User: Here is a minibinder and its target, a universal stress protein from Hyphomicrobiales.

Target: MQILAATDFSTRSYRALRRAGLLARACGAELSLVHVVDDDQPPDLVAIETREAERILAEQIAAMAELQSLRSRPMVIVGDPFDGILRTATAVQADLIVRGRTANSFCRMSSSGRQSSA

Starting binder: MKHFLIIEVGDIKIIIPDADKVAKFLKKYKDGKIYPEPYEISDDDIIEYRLRISEEDYDELIKLIKKIKEEK

Predicted structure:
Amino acid sequence: MQILAATDFSTRSYRALRRAGLLARACGAELSLVHVVDDDQPPDLVAIETREAERILAEQIAAMAELQSLRSRPMVIVGDPFDGILRTATAVQADLIVRGRTANSFCRMSSSGRQSSA
Amino acid sequence: MKHFLIIEVGDIKIIIPDADKVAKFLKKYKDGKIYPEPYEISDDDIIEYRLRISEEDYDELIKLIKKIKEEK
């Protein structure tokens, strides 16, 4: 079983990563962690955010007691956040995706057809 | 057409992607002890089933996920 946990580095997402770690232990599942750097930005900013996201994700994994008994796989990808999470879930054959509860600003999986452009 | 089952519990969402995994989960869910019915919201491109459970029922959700894992 493969669990994918998505984070935007918010406090809510941090708690969701902890719960994803606990769930993976409880189910005997493998855990992948993804952050998507939004590519709707200047390329220099995308590059900076990617380097910082790799560092931050590694630090969060090292700091979480809930992840210490797991072989977790950090991933930072560049793309549209919603599509990036789904493509990553397909690539790792995720059975479950775990994330923090978010406002309805951009997540299609949380509101019916109310994304701005689609 | 994309199918999702979105399970809300506490401050997280657990999302089951793709139609085959959603169908497998929903079949086992009805056989389990978690009793609120998932409800459907559909759009042109997406069908979402939504389920909100209490923290008290979270252990039953974990047992259900384990059953689904063992049947793969």

How does the binder sit?

Model: The structures and binding effects described here may be plausible, but all are computed, not measured. The binder's second strand pairs with the target's strand, with binder Ile15 and Lys13 making backbone hydrogen bonds to target Ile97 and Arg99. Nearby, binder Ile12 rests on Ala16 and Arg19 of a target helix. The binder's second helix forms a salt bridge from Glu55 to that arginine and lays Ile65 against the target's Met1, Cys27 and Leu96.

User: What does Ile62→Met do in that binder helix?

Model: It is strongly disfavored by the calculation. Isoleucine only grazes target Leu23, Ala26 and Cys27, whereas methionine settles against Leu23. That added contact does not explain the loss.

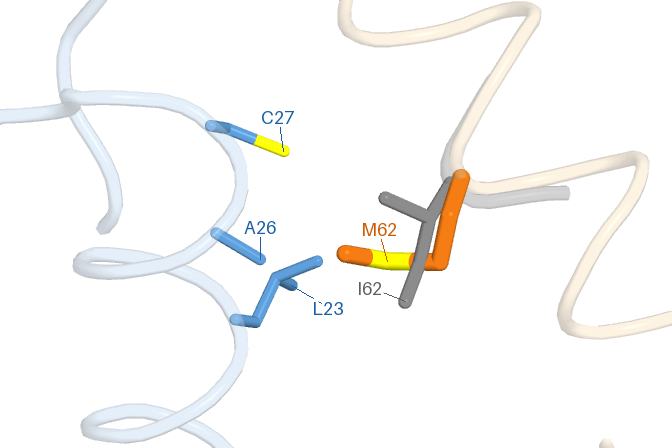
Ile62→Met near target Leu23, Ala26 and Cys27, with the old side chain gray, the new one orange and target residues blue. The close-ups each come from a single predicted structure, whose polar contacts are dashed; the text follows the consensus of the predictions, so the two can differ.

User: And Ile12→Asp + Lys66→Ile?

Model: The pair is predicted to improve binding and becomes the incumbent, the design that further replacements build on. Asp12 still lies against target Ala16 and Arg19 and adds a salt bridge to the arginine, which binder Val9 and Tyr58 now also touch. Ile66 stays on target Cys27 but lacks the lysine's hydrogen bond to the backbone of target Ala26. An acid plausibly suits the arginine-rich patch, though either replacement could be responsible.

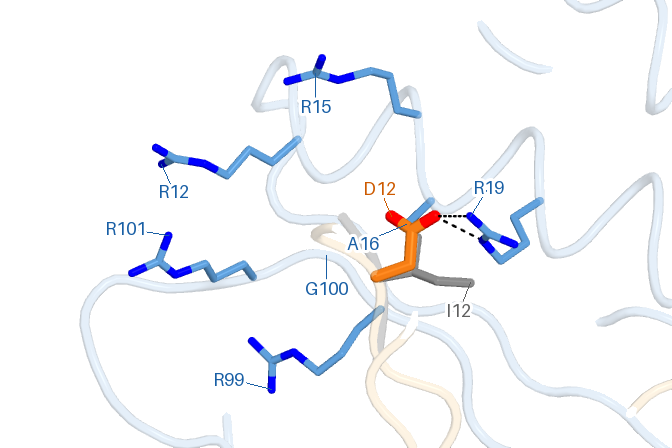
Ile12→Asp beside target Arg15, Ala16 and Arg19.

User: What about His3→Asn, in the binder's first strand?

Model: The calculation disfavors it. Neither side chain touches the target steadily. Binder Lys21 loses its hydrogen bond to the backbone of target Ala94, but the cause of the decline is unclear.

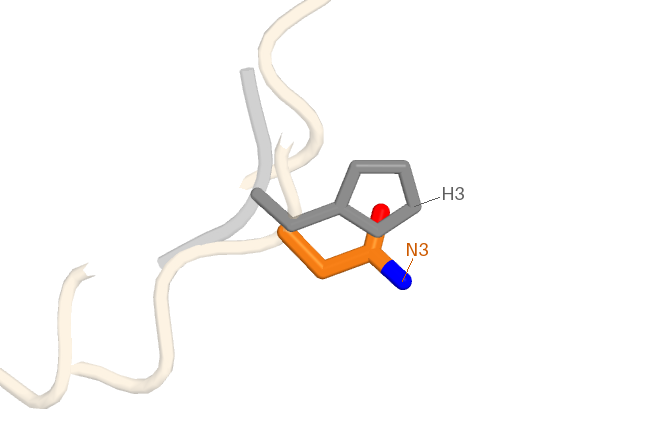
His3→Asn, with no target residue close enough to draw.

User: How does Lys13→Glu + Asp43→Gly fare?

Model: Predicted binding is essentially unchanged, so the incumbent stays. Glu13 keeps the backbone bond to target Arg99, adds a salt bridge to it and leans on target Arg101. Loop position 43 merely brushes the target with either residue. The complementary charge brings no net gain in this pairing.

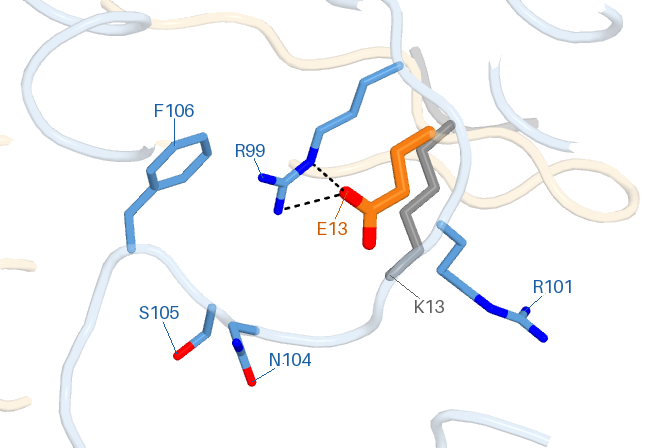
Lys13→Glu near target Arg99, Arg101 and Phe106.

User: What happens with Ile15→Val + Glu55→Tyr?

Model: This variant is predicted to impair binding severely. The shorter Val15 keeps the strand pairing and touches target Phe106, but no longer packs against target Arg99. Tyr55 rests on target Arg19 without the glutamate's salt bridge, and binder Val9 loses that arginine. Reduced packing, lost charge pairing or both could matter.

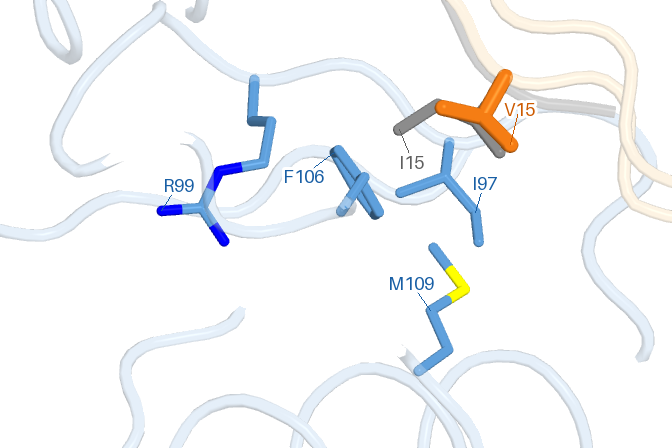
Ile15→Val among target Ile97, Arg99, Phe106 and Met109.

User: And Asp12→Asn + Ile66→Leu?

Model: They are heavily disfavored by the calculation. Asn12 keeps the aspartate's packing but offers target Arg19 a neutral hydrogen bond in place of a salt bridge. Leu66 touches target Cys27 as isoleucine does, making the missing charge the likelier cause, though it is not isolated.

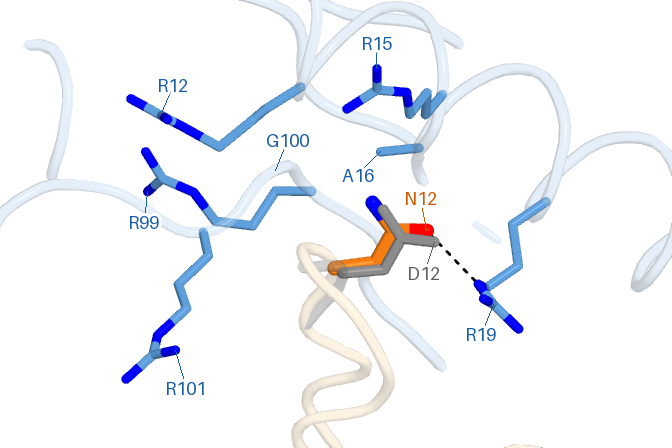
Asp12→Asn beside target Arg15, Ala16 and Arg19.

User: What about Asp12→Glu + Asp44→Glu?

Model: Here the calculation predicts much weaker binding. Glu12 retains the salt bridge to target Arg19 and also reaches target Arg15, while loop position 44 makes no steady contact either way. The binder shifts, its Pro17 leaving target Ile97 and its Lys21 leaving target Ala94 and Asp95. The longer acid may fit poorly at position 12.

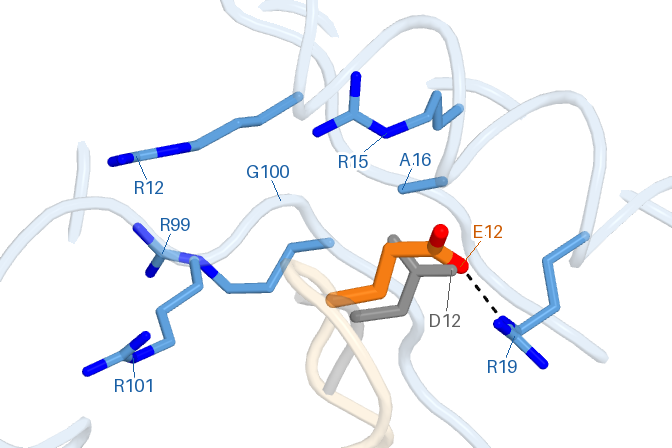
Asp12→Glu beside target Arg15, Ala16 and Arg19.

User: How about Phe4→Leu + Val9→His?

Model: The calculation strongly disfavors them. In the incumbent, these first-strand residues supply hydrophobic packing, Phe4 against target Leu86 and Cys107, and Val9 against target Arg19. The variant cannot be placed reliably on the target, so its new contacts are unknown.

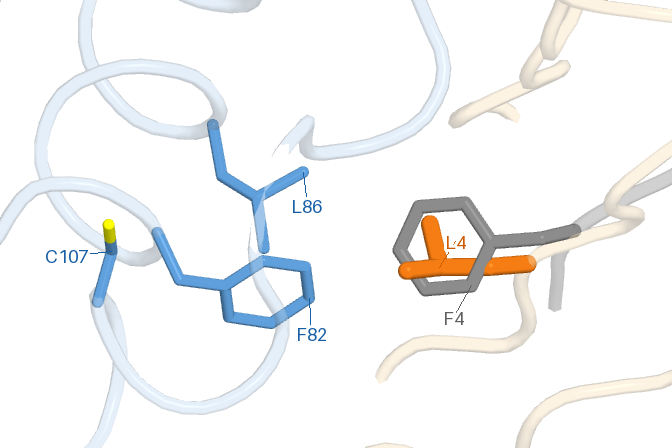
Phe4→Leu near target Phe82, Leu86 and Cys107.

User: What does Glu55→Arg + Lys69→Ala do?

Model: It is predicted to impair binding greatly. Arg55 puts a positive charge beside target Arg19, probably turning attraction into repulsion. Ala69 still touches target Met1 but lacks the lysine's hydrogen bond to the backbone of target Cys27, and binder Ile65 loses Cys27 too. Either end of the helix could account for the result.

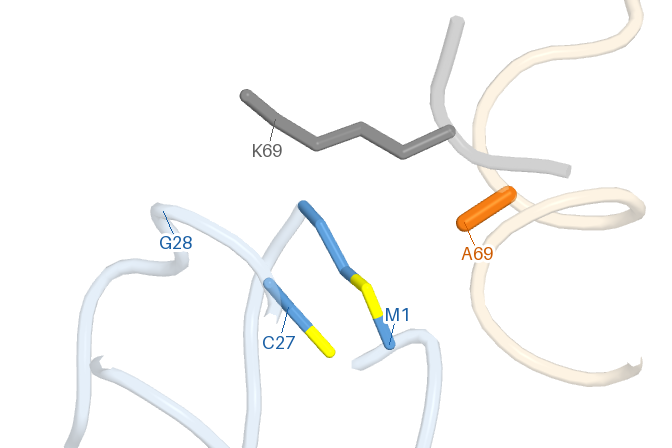
Lys69→Ala near target Met1, Cys27 and Gly28.

User: And Phe4→Leu + Lys13→Glu?

Model: This combination is disfavored by the calculation. Leu4 keeps target Leu86 and trades Cys107 for Phe82, while Glu13 again forms a salt bridge with target Arg99. The binder moves, and its Ile16 leaves target Leu96. Since Glu13 is tolerated alongside Gly43, losing the aromatic ring is the more likely problem.

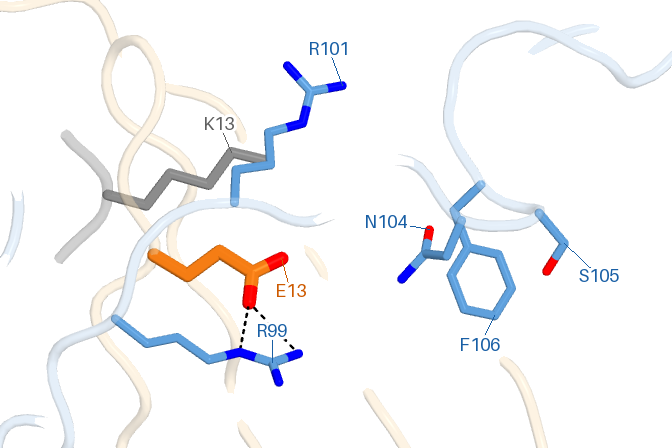
Lys13→Glu near target Arg99, Arg101 and Phe106.

User: What about Tyr39→Glu, in the binder's third strand?

Model: It is favored by the calculation and carried forward in the new incumbent. Neither residue has a steady target contact. Elsewhere, binder Ile15 gains packing on target Ile97, while binder Lys21 gives up its hydrogen bond to target Ala94 and its packing on Asp95. The effect appears indirect, and the contacts do not settle its cause.

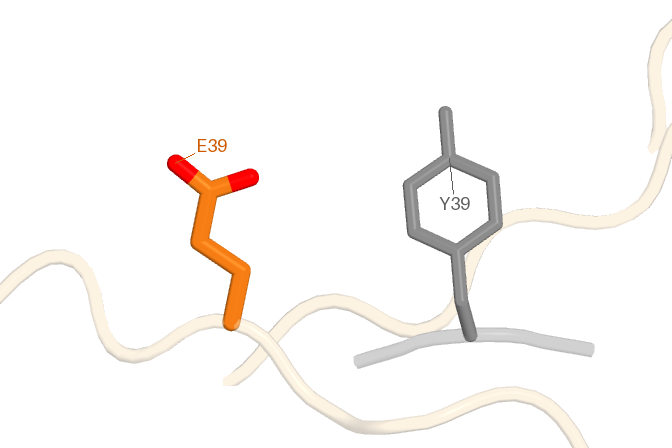
Tyr39→Glu, with the old binder laid onto the new pose and no target residue close enough to draw.

User: How does Glu8→Arg fare?

Model: Predicted binding is sharply impaired. The incumbent's Glu8 has no steady contact, but arginine comes up against target Arg101, positive beside positive. The binder shifts, losing its Phe4 contact with target Leu86, its Ile16 contact with target Leu96 and its Lys21 salt bridge with target Asp95. Repulsion is a reasonable explanation.

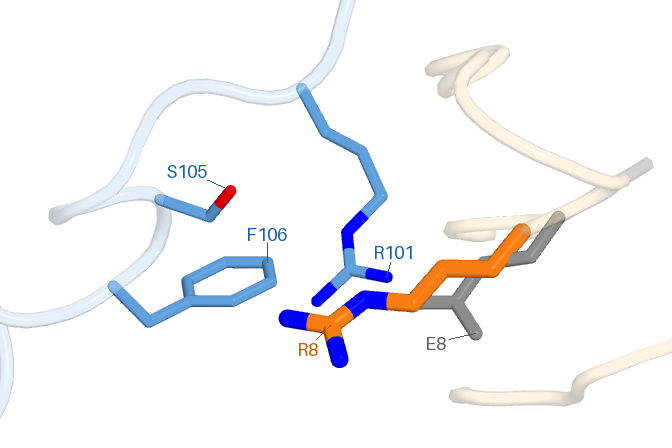
Glu8→Arg near target Arg101, Ser105 and Phe106.

User: And Lys13→Glu + Ile14→Leu?

Model: The calculation sees little difference, and the incumbent remains. Glu13 gains the salt bridge to target Arg99 and a hydrogen bond to the backbone of target Phe106. Leu14 packs against target Leu96, which isoleucine only skims, but binder Ile16 loses that same residue. Gains and losses may cancel.

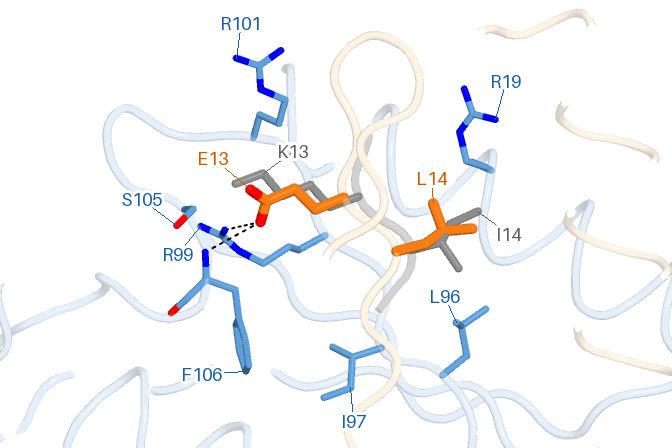
Lys13→Glu + Ile14→Leu near target Leu96, Arg99, Arg101 and Phe106.

User: What does Ser42→Leu do?

Model: It is predicted to impair binding. This binder loop position has no lasting target contact with either residue, and binder Lys21 actually regains contacts with target Ala94 and Asp95. The interface offers no clear explanation.

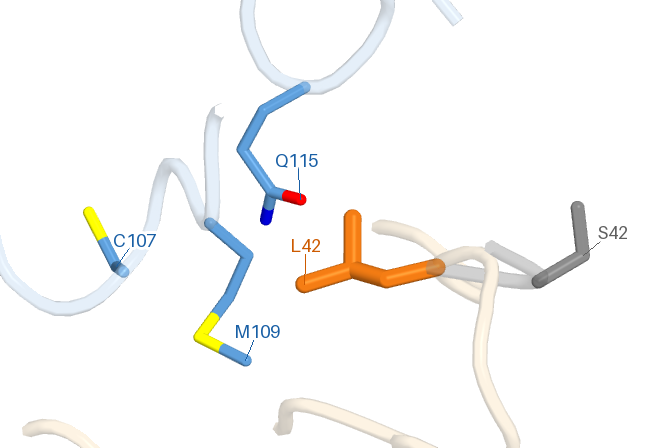
Ser42→Leu near target Cys107, Met109 and Gln115.

User: And Ile15→Glu?

Model: The calculation disfavors it by a wide margin. Glutamate keeps the backbone bond to target Ile97 and adds a salt bridge to target Arg99, but surrenders isoleucine's packing against both and against target Phe106. Hydrophobic bulk seems to matter more here than charge pairing, consistent with the Val15 variant.

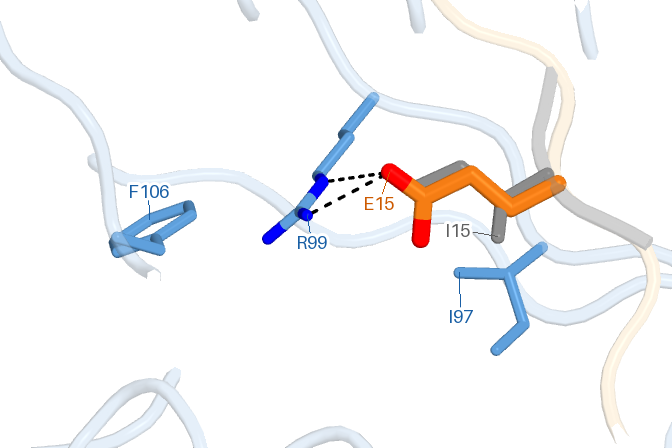
Ile15→Glu among target Ile97, Arg99 and Phe106.

User: What about Ile14→Leu + Ser42→Leu?

Model: Together they are disfavored by the calculation. Leu14 again reaches target Leu96, but binder Ile16 and Ile65 both lose it, and Leu42 still has no steady partner. Ser42→Leu is disfavored alone, so Leu14 need not be the cause.

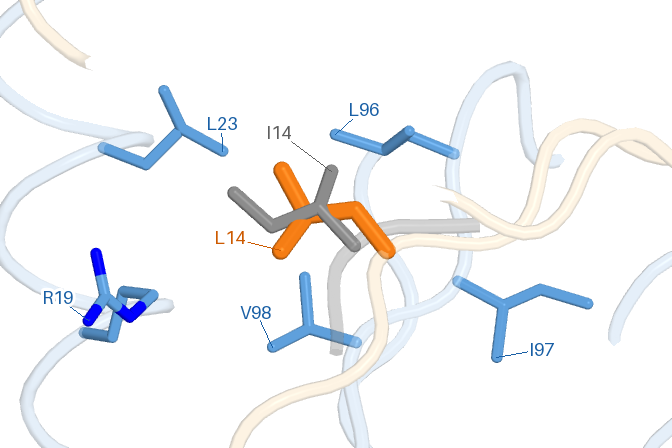
Ile14→Leu near target Leu23, Leu96 and Val98.

User: How does Asp12→Gln fare?

Model: A large loss of binding is predicted. Glutamine touches target Arg19 but loses the salt bridge and the packing on target Ala16, and binder Val9 also leaves the arginine. This lone replacement shows that position 12 matters in the calculation, probably through charge, length or both.

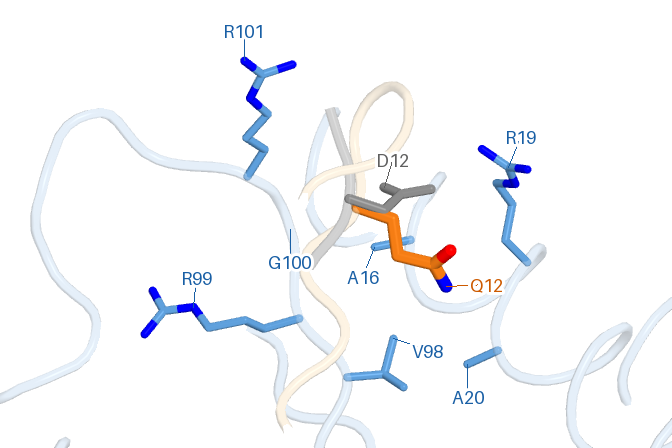
Asp12→Gln beside target Ala16, Arg19 and Arg99.

User: And Asp12→Glu + Glu48→Val?

Model: The pair is predicted to impair binding drastically. Glu12 preserves the salt bridge to target Arg19 but comes off target Ala16. In the binder's fourth strand, Val48 loses the glutamate's contact with target Cys107. Both Glu12 variants suggest that charge alone is insufficient, although each carries another replacement.

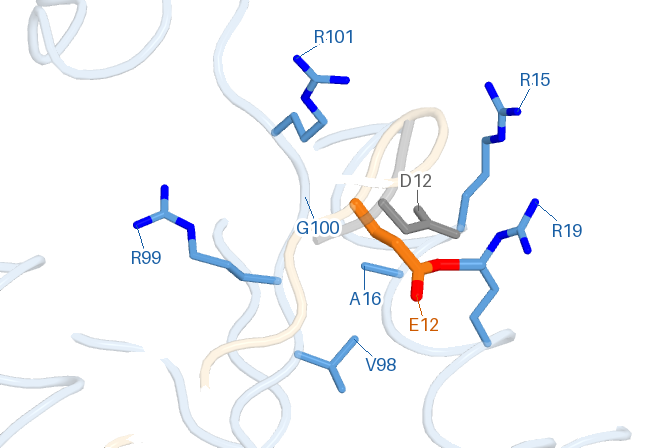
Asp12→Glu beside target Arg15, Ala16 and Arg19.

User: What about Glu48→Met?

Model: The calculation disfavors it. Like valine, methionine fails to keep the contact with target Cys107. Losing that contact, or a negative charge facing an arginine-rich target, may be the cost.

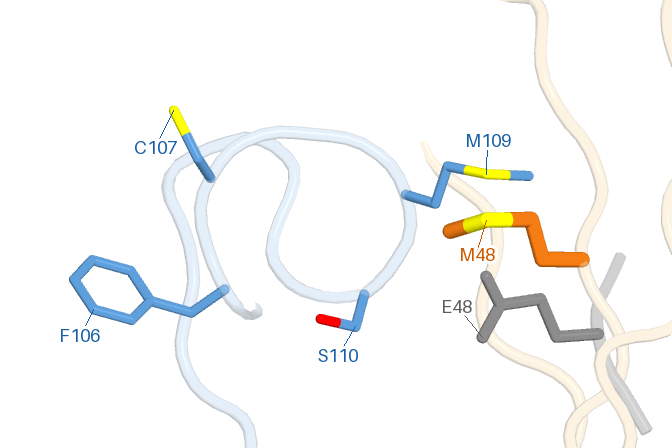
Glu48→Met near target Phe106, Cys107, Met109 and Ser110.

User: Which design comes out best overall?

Model: The incumbent carrying Ile12→Asp + Tyr39→Glu + Lys66→Ile. It is predicted to bind better than the starting design, with a confidently modelled interface.

Final binder: MKHFLIIEVGDDKIIIPDADKVAKFLKKYKDGKIYPEPEEISDDDIIEYRLRISEEDYDELIKLIIKIKEEK

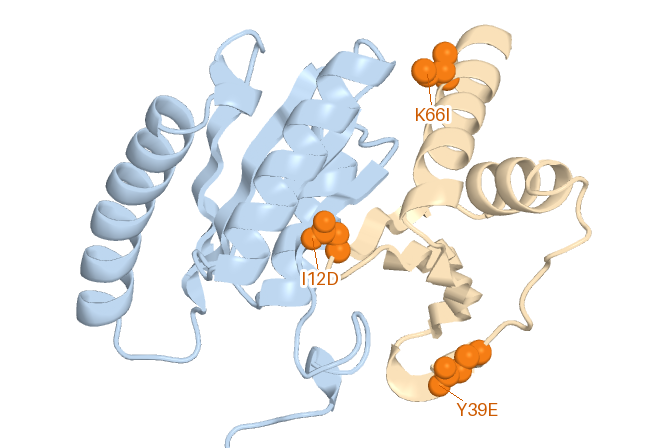
The whole final complex, with the target pale blue, the binder pale orange and side chains that differ from the start as orange spheres.

User: So what does this target want from a binder?

Model: The predictions favor a strand paired with the target's Ile97 to Arg101 stretch, with hydrophobic bulk at binder position 15 and a short acid at position 12 facing target Arg19. Binder Val9, Glu55 and Tyr58 also gather around that arginine. Hydrophobic contacts complete the interface: binder Phe4 on target Leu86 and Phe106, Ile16 on target Leu96, and Ile65 and Ile66 around target Cys27, whose backbone binder Lys69 engages. Glutamate is preferred at binder positions 39 and 48, for less certain reasons, while position 13 accepts either charge.

The calculation argues against placing arginine beside the target's arginines, neutralizing or lengthening Asp12, and shrinking Phe4 or Ile15, though several of these lessons rest on paired replacements. It also disfavors Met62, Asn3 and Leu42 in the binder. An added salt bridge is no guarantee of better predicted binding, especially when it costs hydrophobic packing.